# Reshaping an antibody against a bacterial Roadblock/LC7 domain protein

The target, a bacterial Roadblock/LC7 domain protein: MPQPNIGYIRNILNQMAASNPDILGCALVSEDGLPIFSVIPGEIEEDSMSAMSATLYALGERVISDLTSGNLEQVYVKGDQGYVVISSVGQIGTLAVIAKPTAKLGYVLMVLRQVISDLTSSH

The starting antibody Fv, with its heavy chain (HC) and light chain (LC) each numbered sequentially: VH: QVQLQQPGAELVKPGASVKLSCKASGYNIKAFAMNWVKQRPGQGLEWIGNIMPLFGLINYNERFKSKATLTVDTSSSTAYMQLSSLTSDDSAVYYCARLHLSKEYFDYWGQGTLVTVSA VL: EIVMTQAAPSVPVTPGESVSISCRSSKSLLESNGKSYLYWFLQRPGQSPQLLIYRASNRYSGVPDRFSGSGSGTAFTLRISRVEAEDVGVYYCLQNLEDPYTFGAGTKLELK

Predicted starting complex, target first:
Amino acid sequence: MPQPNIGYIRNILNQMAASNPDILGCALVSEDGLPIFSVIPGEIEEDSMSAMSATLYALGERVISDLTSGNLEQVYVKGDQGYVVISSVGQIGTLAVIAKPTAKLGYVLMVLRQVISDLTSSH
Amino acid sequence: QVQLQQPGAELVKPGASVKLSCKASGYNIKAFAMNWVKQRPGQGLEWIGNIMPLFGLINYNERFKSKATLTVDTSSSTAYMQLSSLTSDDSAVYYCARLHLSKEYFDYWGQGTLVTVSA
Amino acid sequence: EIVMTQAAPSVPVTPGESVSISCRSSKSLLESNGKSYLYWFLQRPGQSPQLLIYRASNRYSGVPDRFSGSGSGTAFTLRISRVEAEDVGVYYCLQNLEDPYTFGAGTKLELK
Repeated sequence: MPQPNIGYIRNILNQMAASNPDILGCALVSEDGLPIFSVIPGEIEEDSMSAMSATLYALGERVISDLTSGNLEQVYVKGDQGYVVISSVGQIGTLAVIAKPTAKLGYVLMVLRQVISDLTSSH
Repeated sequence: QVQLQQPGAELVKPGASVKLSCKASGYNIKAFAMNWVKQRPGQGLEWIGNIMPLFGLINYNERFKSKATLTVDTSSSTAYMQLSSLTSDDSAVYYCARLHLSKEYFDYWGQGTLVTVSA
Repeated sequence: EIVMTQAAPSVPVTPGESVSISCRSSKSLLESNGKSYLYWFLQRPGQSPQLLIYRASNRYSGVPDRFSGSGSGTAFTLRISRVEAEDVGVYYCLQNLEDPYTFGAGTKLELK
């Protein structure tokens, strides 16, 4: 059982985009909306992406709570040049993944689930 | 705008403990790894360990495992290092330094606290 | 533990000259992601260390372009062109490929 350290977390996050060509980038954002980690395509500002992700996720939580009384699992925003999936990472915050428009959602969700599991494995 | 503020000096007796502070401002202390580094007068640098509260990570250099304890109080945005069972070998300047996880660099350092252990 | 070696404890220099400072690691610092986890710091007299170069060759924001880093694997070089009086101090290399993070012993840049 390897001891987790900063290098371990760094490798998980870097490998998500590096090992998955359909994934264009990602952003890990704290509950407070502050950027923790990002690999974002183009010239998008890290602070702007973090604020947008936090706002979308918070609105999704309200919508699901009010309309279904349930808990939000993910936010999915699709455009013609790609899509974004935002999921909770336990008490750490939220993870947003930017994917190519042709990326299969099931695959992206599987990668996202694995990364979240790795990030929330303590001890 | 980012600052890591450390007290300038601590005078302590042999055998005692001291708790060194590093107050972070201008960023969220939970989102970065805080590193601690020792420098004896006129000597080089030794890494003590780091802490990243968001991931529940605390890692120590084996040489310091029985000497140092790292904590963070997120409500006061302050990182702490407690040094125990002080001897003259512990007399040094102690720095805190921030590691940016995504950019992978050490961009801000505190000014250091000089710990003097004297009888 | 990765041992970092800076063979020269000091280098005398005349302002305007160019100088190179070497650092060697006992293990390759190149990760499978193509990044070398080697850093250069300057510690001026009475000050805390300041970052110059990260991941072997990337200049930190605000660092003058007369500073450059090169190297890969186990051998690394910090080059300072047209040395200025404000460049005096001790230069340290650091690896953070694996725990414990380790520094070289430092190379002091001195005015002749």

All structures and binding changes here are computed rather than measured, reflecting how a structure prediction model rates each variant's interface.

## Trial 1: HC M52N

HC M52, in CDR-H2, rests against the target's I6. What happens when a small polar asparagine takes its place?

Result: The replacement is predicted to be harmless. N52 makes no lasting target contact and the antibody docks differently, so the methionine seems dispensable, though the new pose clouds the comparison. The starting design remains the template for the next trial.

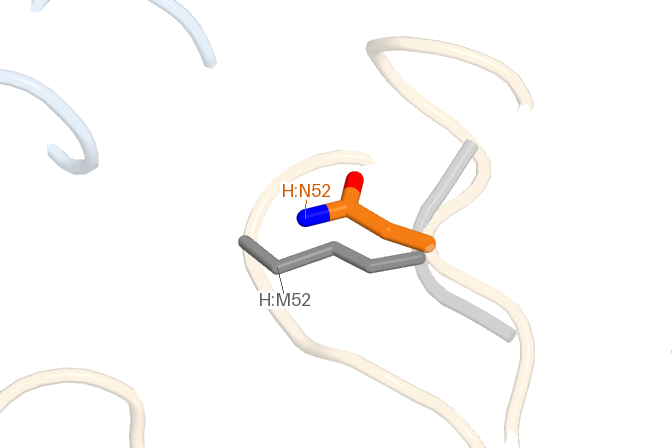
HC M52N, with the old binder overlaid on the new pose, shows the old side chain in gray and the new in orange, while no target residue (blue in other close-ups) is near enough to draw. These views use one predicted model apiece and draw its polar contacts as dashes; only those that persist from model to model count as bonds in the text.

## Trial 2: HC N28Y

HC N28, in CDR-H1, grazes the target's S30, D32 and L34. How does a tyrosine fare here?

Result: It is predicted to diminish binding sharply. The model cannot place the antibody reliably, leaving no contacts to interpret, but the ring may be too bulky beside this target loop.

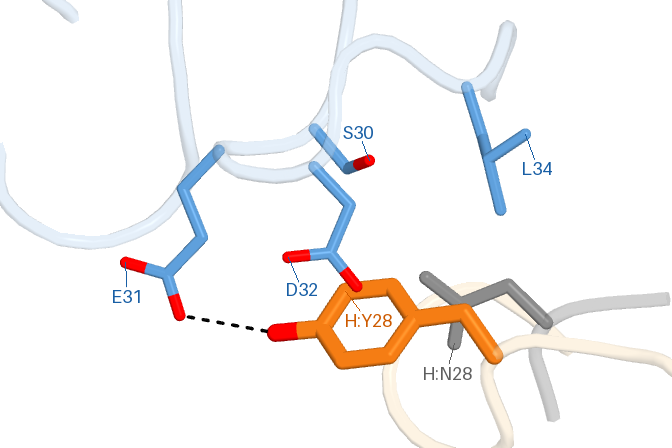
HC N28Y is shown with target S30, E31, D32 and L34.

## Trial 3: LC Y37D

LC Y37, in CDR-L1, lies against the target's R10. What does trading the ring for a negative charge do?

Result: The prediction is essentially unchanged, and the template stays. D37 only brushes R10, but LC E31 gains a salt bridge to that arginine, which may offset the lost packing.

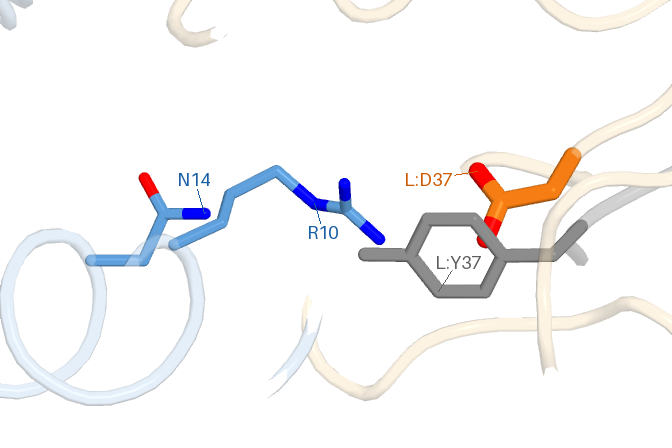
LC Y37D is shown with target R10 and N14.

## Trial 4: HC S102L

HC S102, in CDR-H3, touches the target's F37 and hydrogen-bonds to the backbone of its S38. How does a hydrophobic leucine compare?

Result: The two come out about level in the prediction, so serine stays. L102 touches target P35, F37 and E46 and forms a backbone hydrogen bond with I36. HC F32 gains target L34 and HC F55 gains I36, while HC A33 loses I6. The gains and losses appear to cancel.

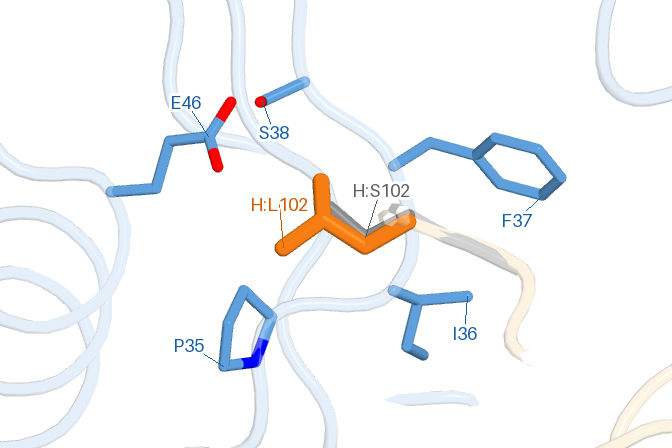
HC S102L is shown with target P35, I36, F37, S38 and E46, with the old binder overlaid on the new pose.

## Trial 5: LC N96L

LC N96, in CDR-L3, hydrogen-bonds through its backbone to the target's R10. Does its side chain matter?

Result: Leucine is predicted to be very harmful, and no trustworthy pose emerges. The backbone bond alone does not explain this, since leucine has the same backbone atoms. Asparagine may help hold the loop in shape.

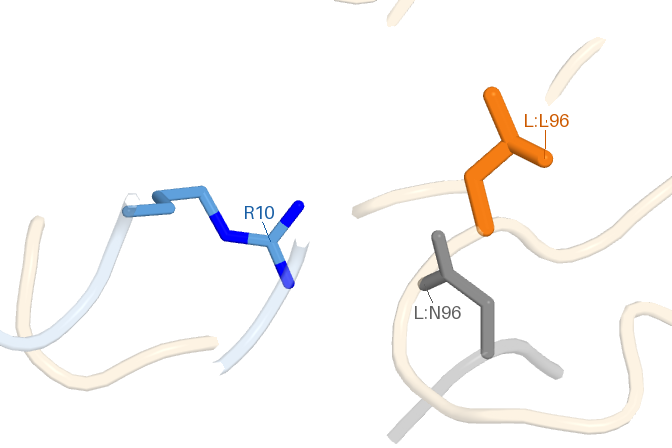
LC N96L is shown with target R10.

## Trial 6: HC K30R

HC K30, in CDR-H1, has no consistent contact with the target. Does a different positive side chain change anything?

Result: The replacement is predicted to be harmless and is not carried forward. R30 also finds no regular partner, and keeping the charge probably leaves the surroundings much as they were.

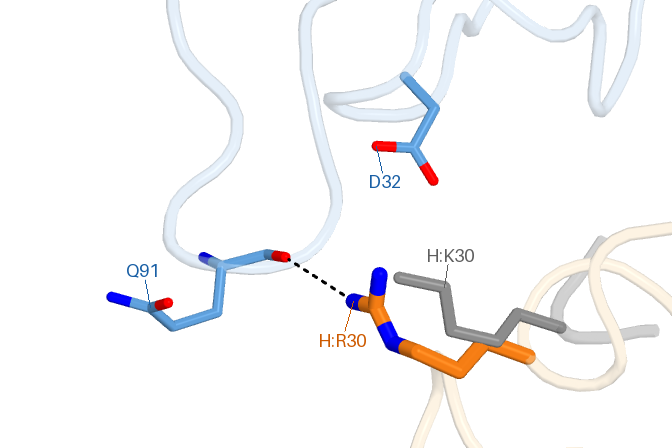
HC K30R is shown with target D32 and Q91.

## Trial 7: HC A31D

Next door, HC A31 makes only glancing contact with the target's I36. What does an aspartate do here?

Result: It is predicted to boost binding greatly, and this variant becomes the template. D31 sits against target L34, and HC F55 gains I36, while HC A33 loses I6 and HC S102 loses F37. D31 also lies near the target's D32, where like charges should repel. Better seating of the loops may contribute, but the contacts do not fully explain so large a gain.

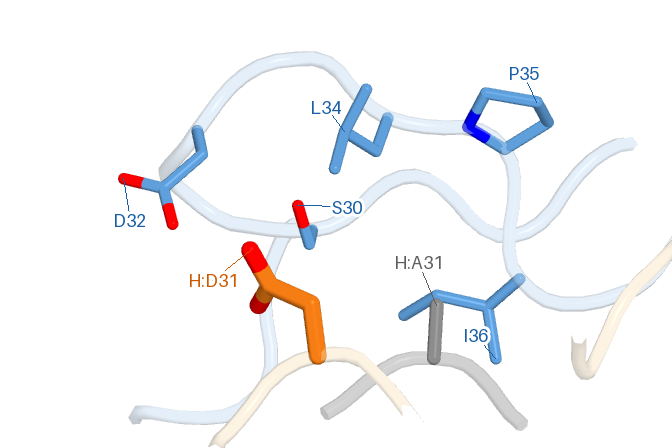
HC A31D is shown with target S30, D32, L34, P35 and I36.

## Trial 8: HC L54S and LC Y37S

HC L54, in CDR-H2, contacts the target's I36 and I92. LC Y37 now both touches and hydrogen-bonds to target R10. What if both become serine?

Result: The pair comes out behind in the prediction. S54 keeps only I92, S37 leaves the target, and HC M52 loses I6. HC D31 gains a hydrogen bond to target S30 and HC K103 a salt bridge to target D47, apparently too little to repay the lost packing. Neither replacement can be blamed individually.

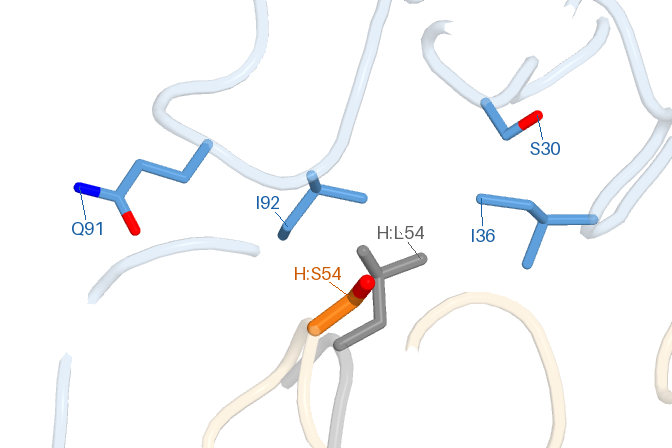
HC L54S is shown with target S30, I36, Q91 and I92.

## Trial 9: LC Y37D on the HC D31 template

This replacement returns in a new setting, where LC Y37 holds target R10 through both packing and a hydrogen bond. How does aspartate fare now?

Result: This time it is predicted to be harmful. D37 has no stable target contact, and no new salt bridge appears. The tyrosine probably contributes more here than in trial 3, a reminder that a replacement's effect depends on its template.

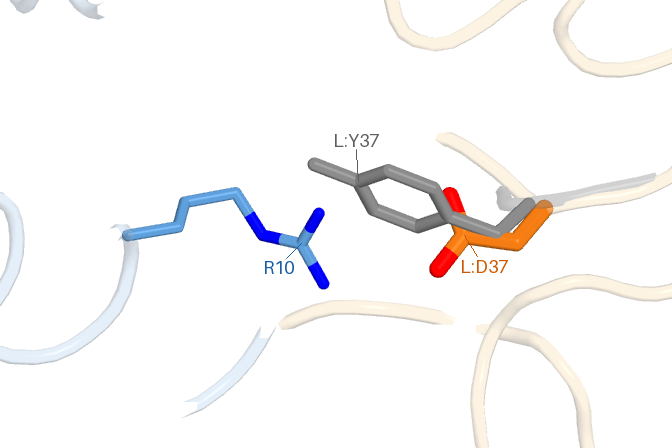
LC Y37D is shown with target R10.

## Trial 10: HC S102R

In the current template, HC S102 touches target P35 and I36, shares a backbone hydrogen bond with I36, and hydrogen-bonds to E46. What does arginine do beside that acid?

Result: The variant comes out far behind in the prediction. R102 keeps the P35 and I36 contacts and forms salt bridges with target E46 and D47, while HC K103 loses its bridge to E46. Leucine was tolerated on the earlier template, so size alone is an unlikely cause. Adjacent positive charges may compete, but the contacts leave the size of the drop unexplained.

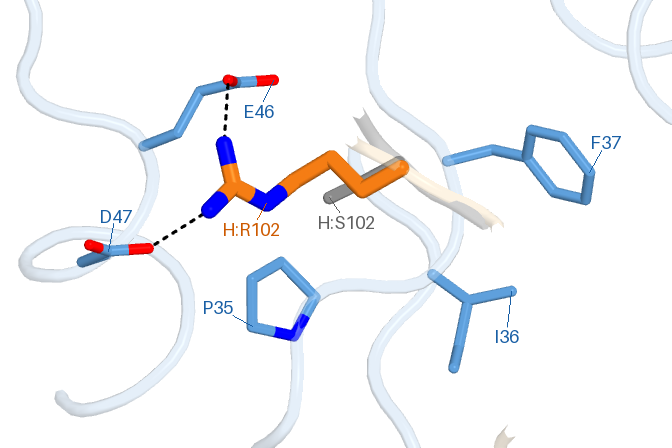
HC S102R is shown with target P35, I36, F37, E46 and D47.

## Trial 11: HC H100D and HC L101F

In CDR-H3, HC H100 skims the target's P35, while HC L101 nestles against its I6, I36 and F37. What comes of making them aspartate and phenylalanine?

Result: Together they are predicted to be helpful, and both enter the template. D100 has no persistent target contact, and F101 keeps the leucine's partners. HC E104 gains target F37, while HC S102 loses its packing against I36. The ring may fill this hydrophobic patch better, though the trial cannot separate the two replacements.

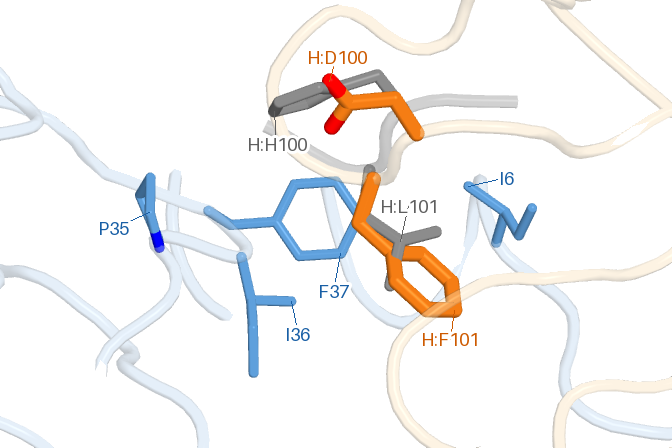
HC L101F and HC H100D are shown with target I6, P35, I36 and F37.

## Trial 12: HC F55I

HC F55, in CDR-H2, sits among the target's I9, L28, I36 and I92. Can another hydrophobic side chain do the same job?

Result: Isoleucine is predicted to diminish binding severely, and the docking becomes uncertain. A shorter, branched side chain probably cannot span this patch as the flat ring does.

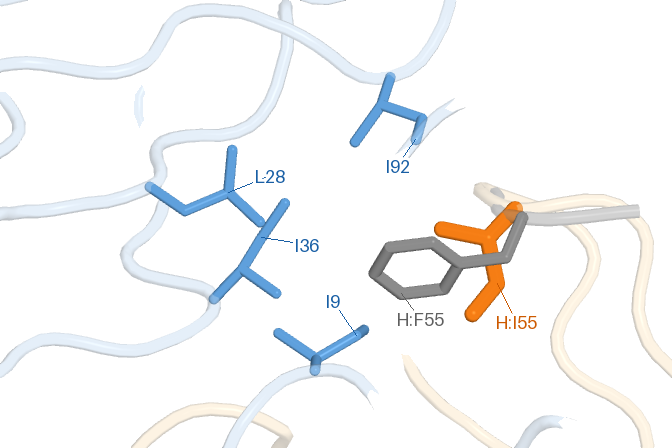
HC F55I is shown with target I9, L28, I36 and I92.

## Trial 13: LC S36T

LC S36, in CDR-L1, does not regularly touch the target. Does threonine's extra methyl group register?

Result: The change is predicted to be harmless, and the template keeps serine. T36 also stays clear of the target, which likely explains the lack of effect.

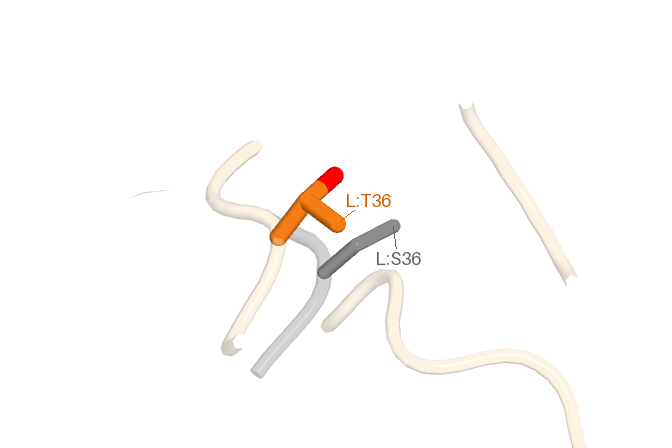
LC S36T is shown with no target residue close enough to draw.

## Trial 14: LC L97F and LC Y101V

In CDR-L3, LC L97 hydrogen-bonds through its backbone to target R10, and LC Y101 lightly touches target I6. What follows from enlarging the first and shrinking the second?

Result: The combination is predicted to be harmful. Neither new residue holds a target contact, LC Y37 loses its hydrogen bond to R10, and HC E104 loses target F37. One or both replacements may disturb the loops around R10.

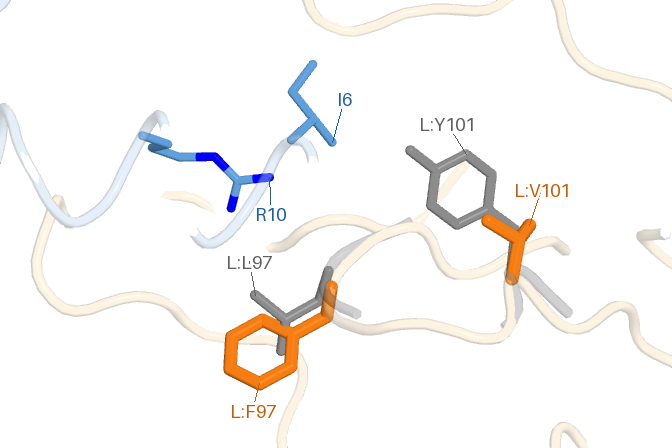
LC L97F and LC Y101V are shown with target I6 and R10.

## Trial 15: HC M52F

HC M52 now touches the target's N5 and I6. How does an aromatic ring do in its place?

Result: Phenylalanine comes out ahead in the prediction and is carried forward. F52 keeps I6, and nearby HC L57 gains target N5, I6 and I9. Meanwhile HC D31 loses its packing against target D32, HC L99 against I6, and HC S102 against P35. Since asparagine cost nothing in trial 1, the benefit may come less from touching I6 than from the ring positioning L57.

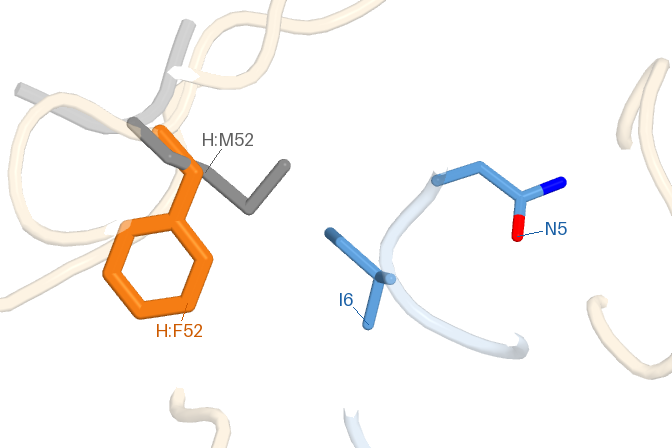
HC M52F is shown with target N5 and I6.

## The final design

The best design carries HC A31D, M52F, H100D and L101F, with the LC unchanged. It comes out far ahead of the start in the prediction, and its interface is modelled with confidence.

Its sequence: VH: QVQLQQPGAELVKPGASVKLSCKASGYNIKDFAMNWVKQRPGQGLEWIGNIFPLFGLINYNERFKSKATLTVDTSSSTAYMQLSSLTSDDSAVYYCARLDFSKEYFDYWGQGTLVTVSA VL: EIVMTQAAPSVPVTPGESVSISCRSSKSLLESNGKSYLYWFLQRPGQSPQLLIYRASNRYSGVPDRFSGSGSGTAFTLRISRVEAEDVGVYYCLQNLEDPYTFGAGTKLELK

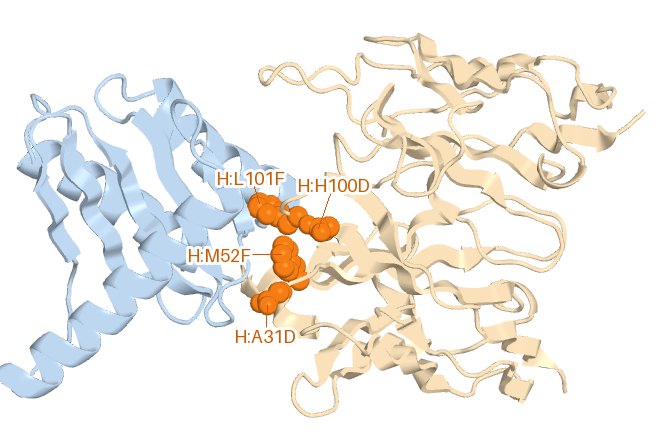
The final complex shows the target in pale blue, the binder in pale orange, and side chains that differ from the start as orange spheres.

## What this target wants

The predictions favor large hydrophobic side chains over the target's nonpolar face. HC F55 covers target I9, L28, I36 and I92, while HC F101 reaches I6, I9, R10, L13, I36 and F37. HC F52, L54 and L57 extend this coverage. Shape appears to matter, since isoleucine cannot stand in for HC F55.

Around that core, they favor polar partners. HC E104 forms a salt bridge with target R10, HC S102 hydrogen-bonds to E46, and HC N59 and LC D99 hydrogen-bond to the P4 backbone and N5, respectively. In CDR-H1, HC N28 hydrogen-bonds to target D32, HC K30 pairs with E31, and aspartate is favored at HC 31 despite the like charge nearby.

The predictions argue against tyrosine at HC 28, arginine at HC 102 and leucine at LC 96. They also favor keeping LC Y37 once HC D31 is present, along with the native CDR-L3, even though these lack steady target contacts in the final model, apart from LC D99. A new salt bridge alone is no assurance of better predicted binding.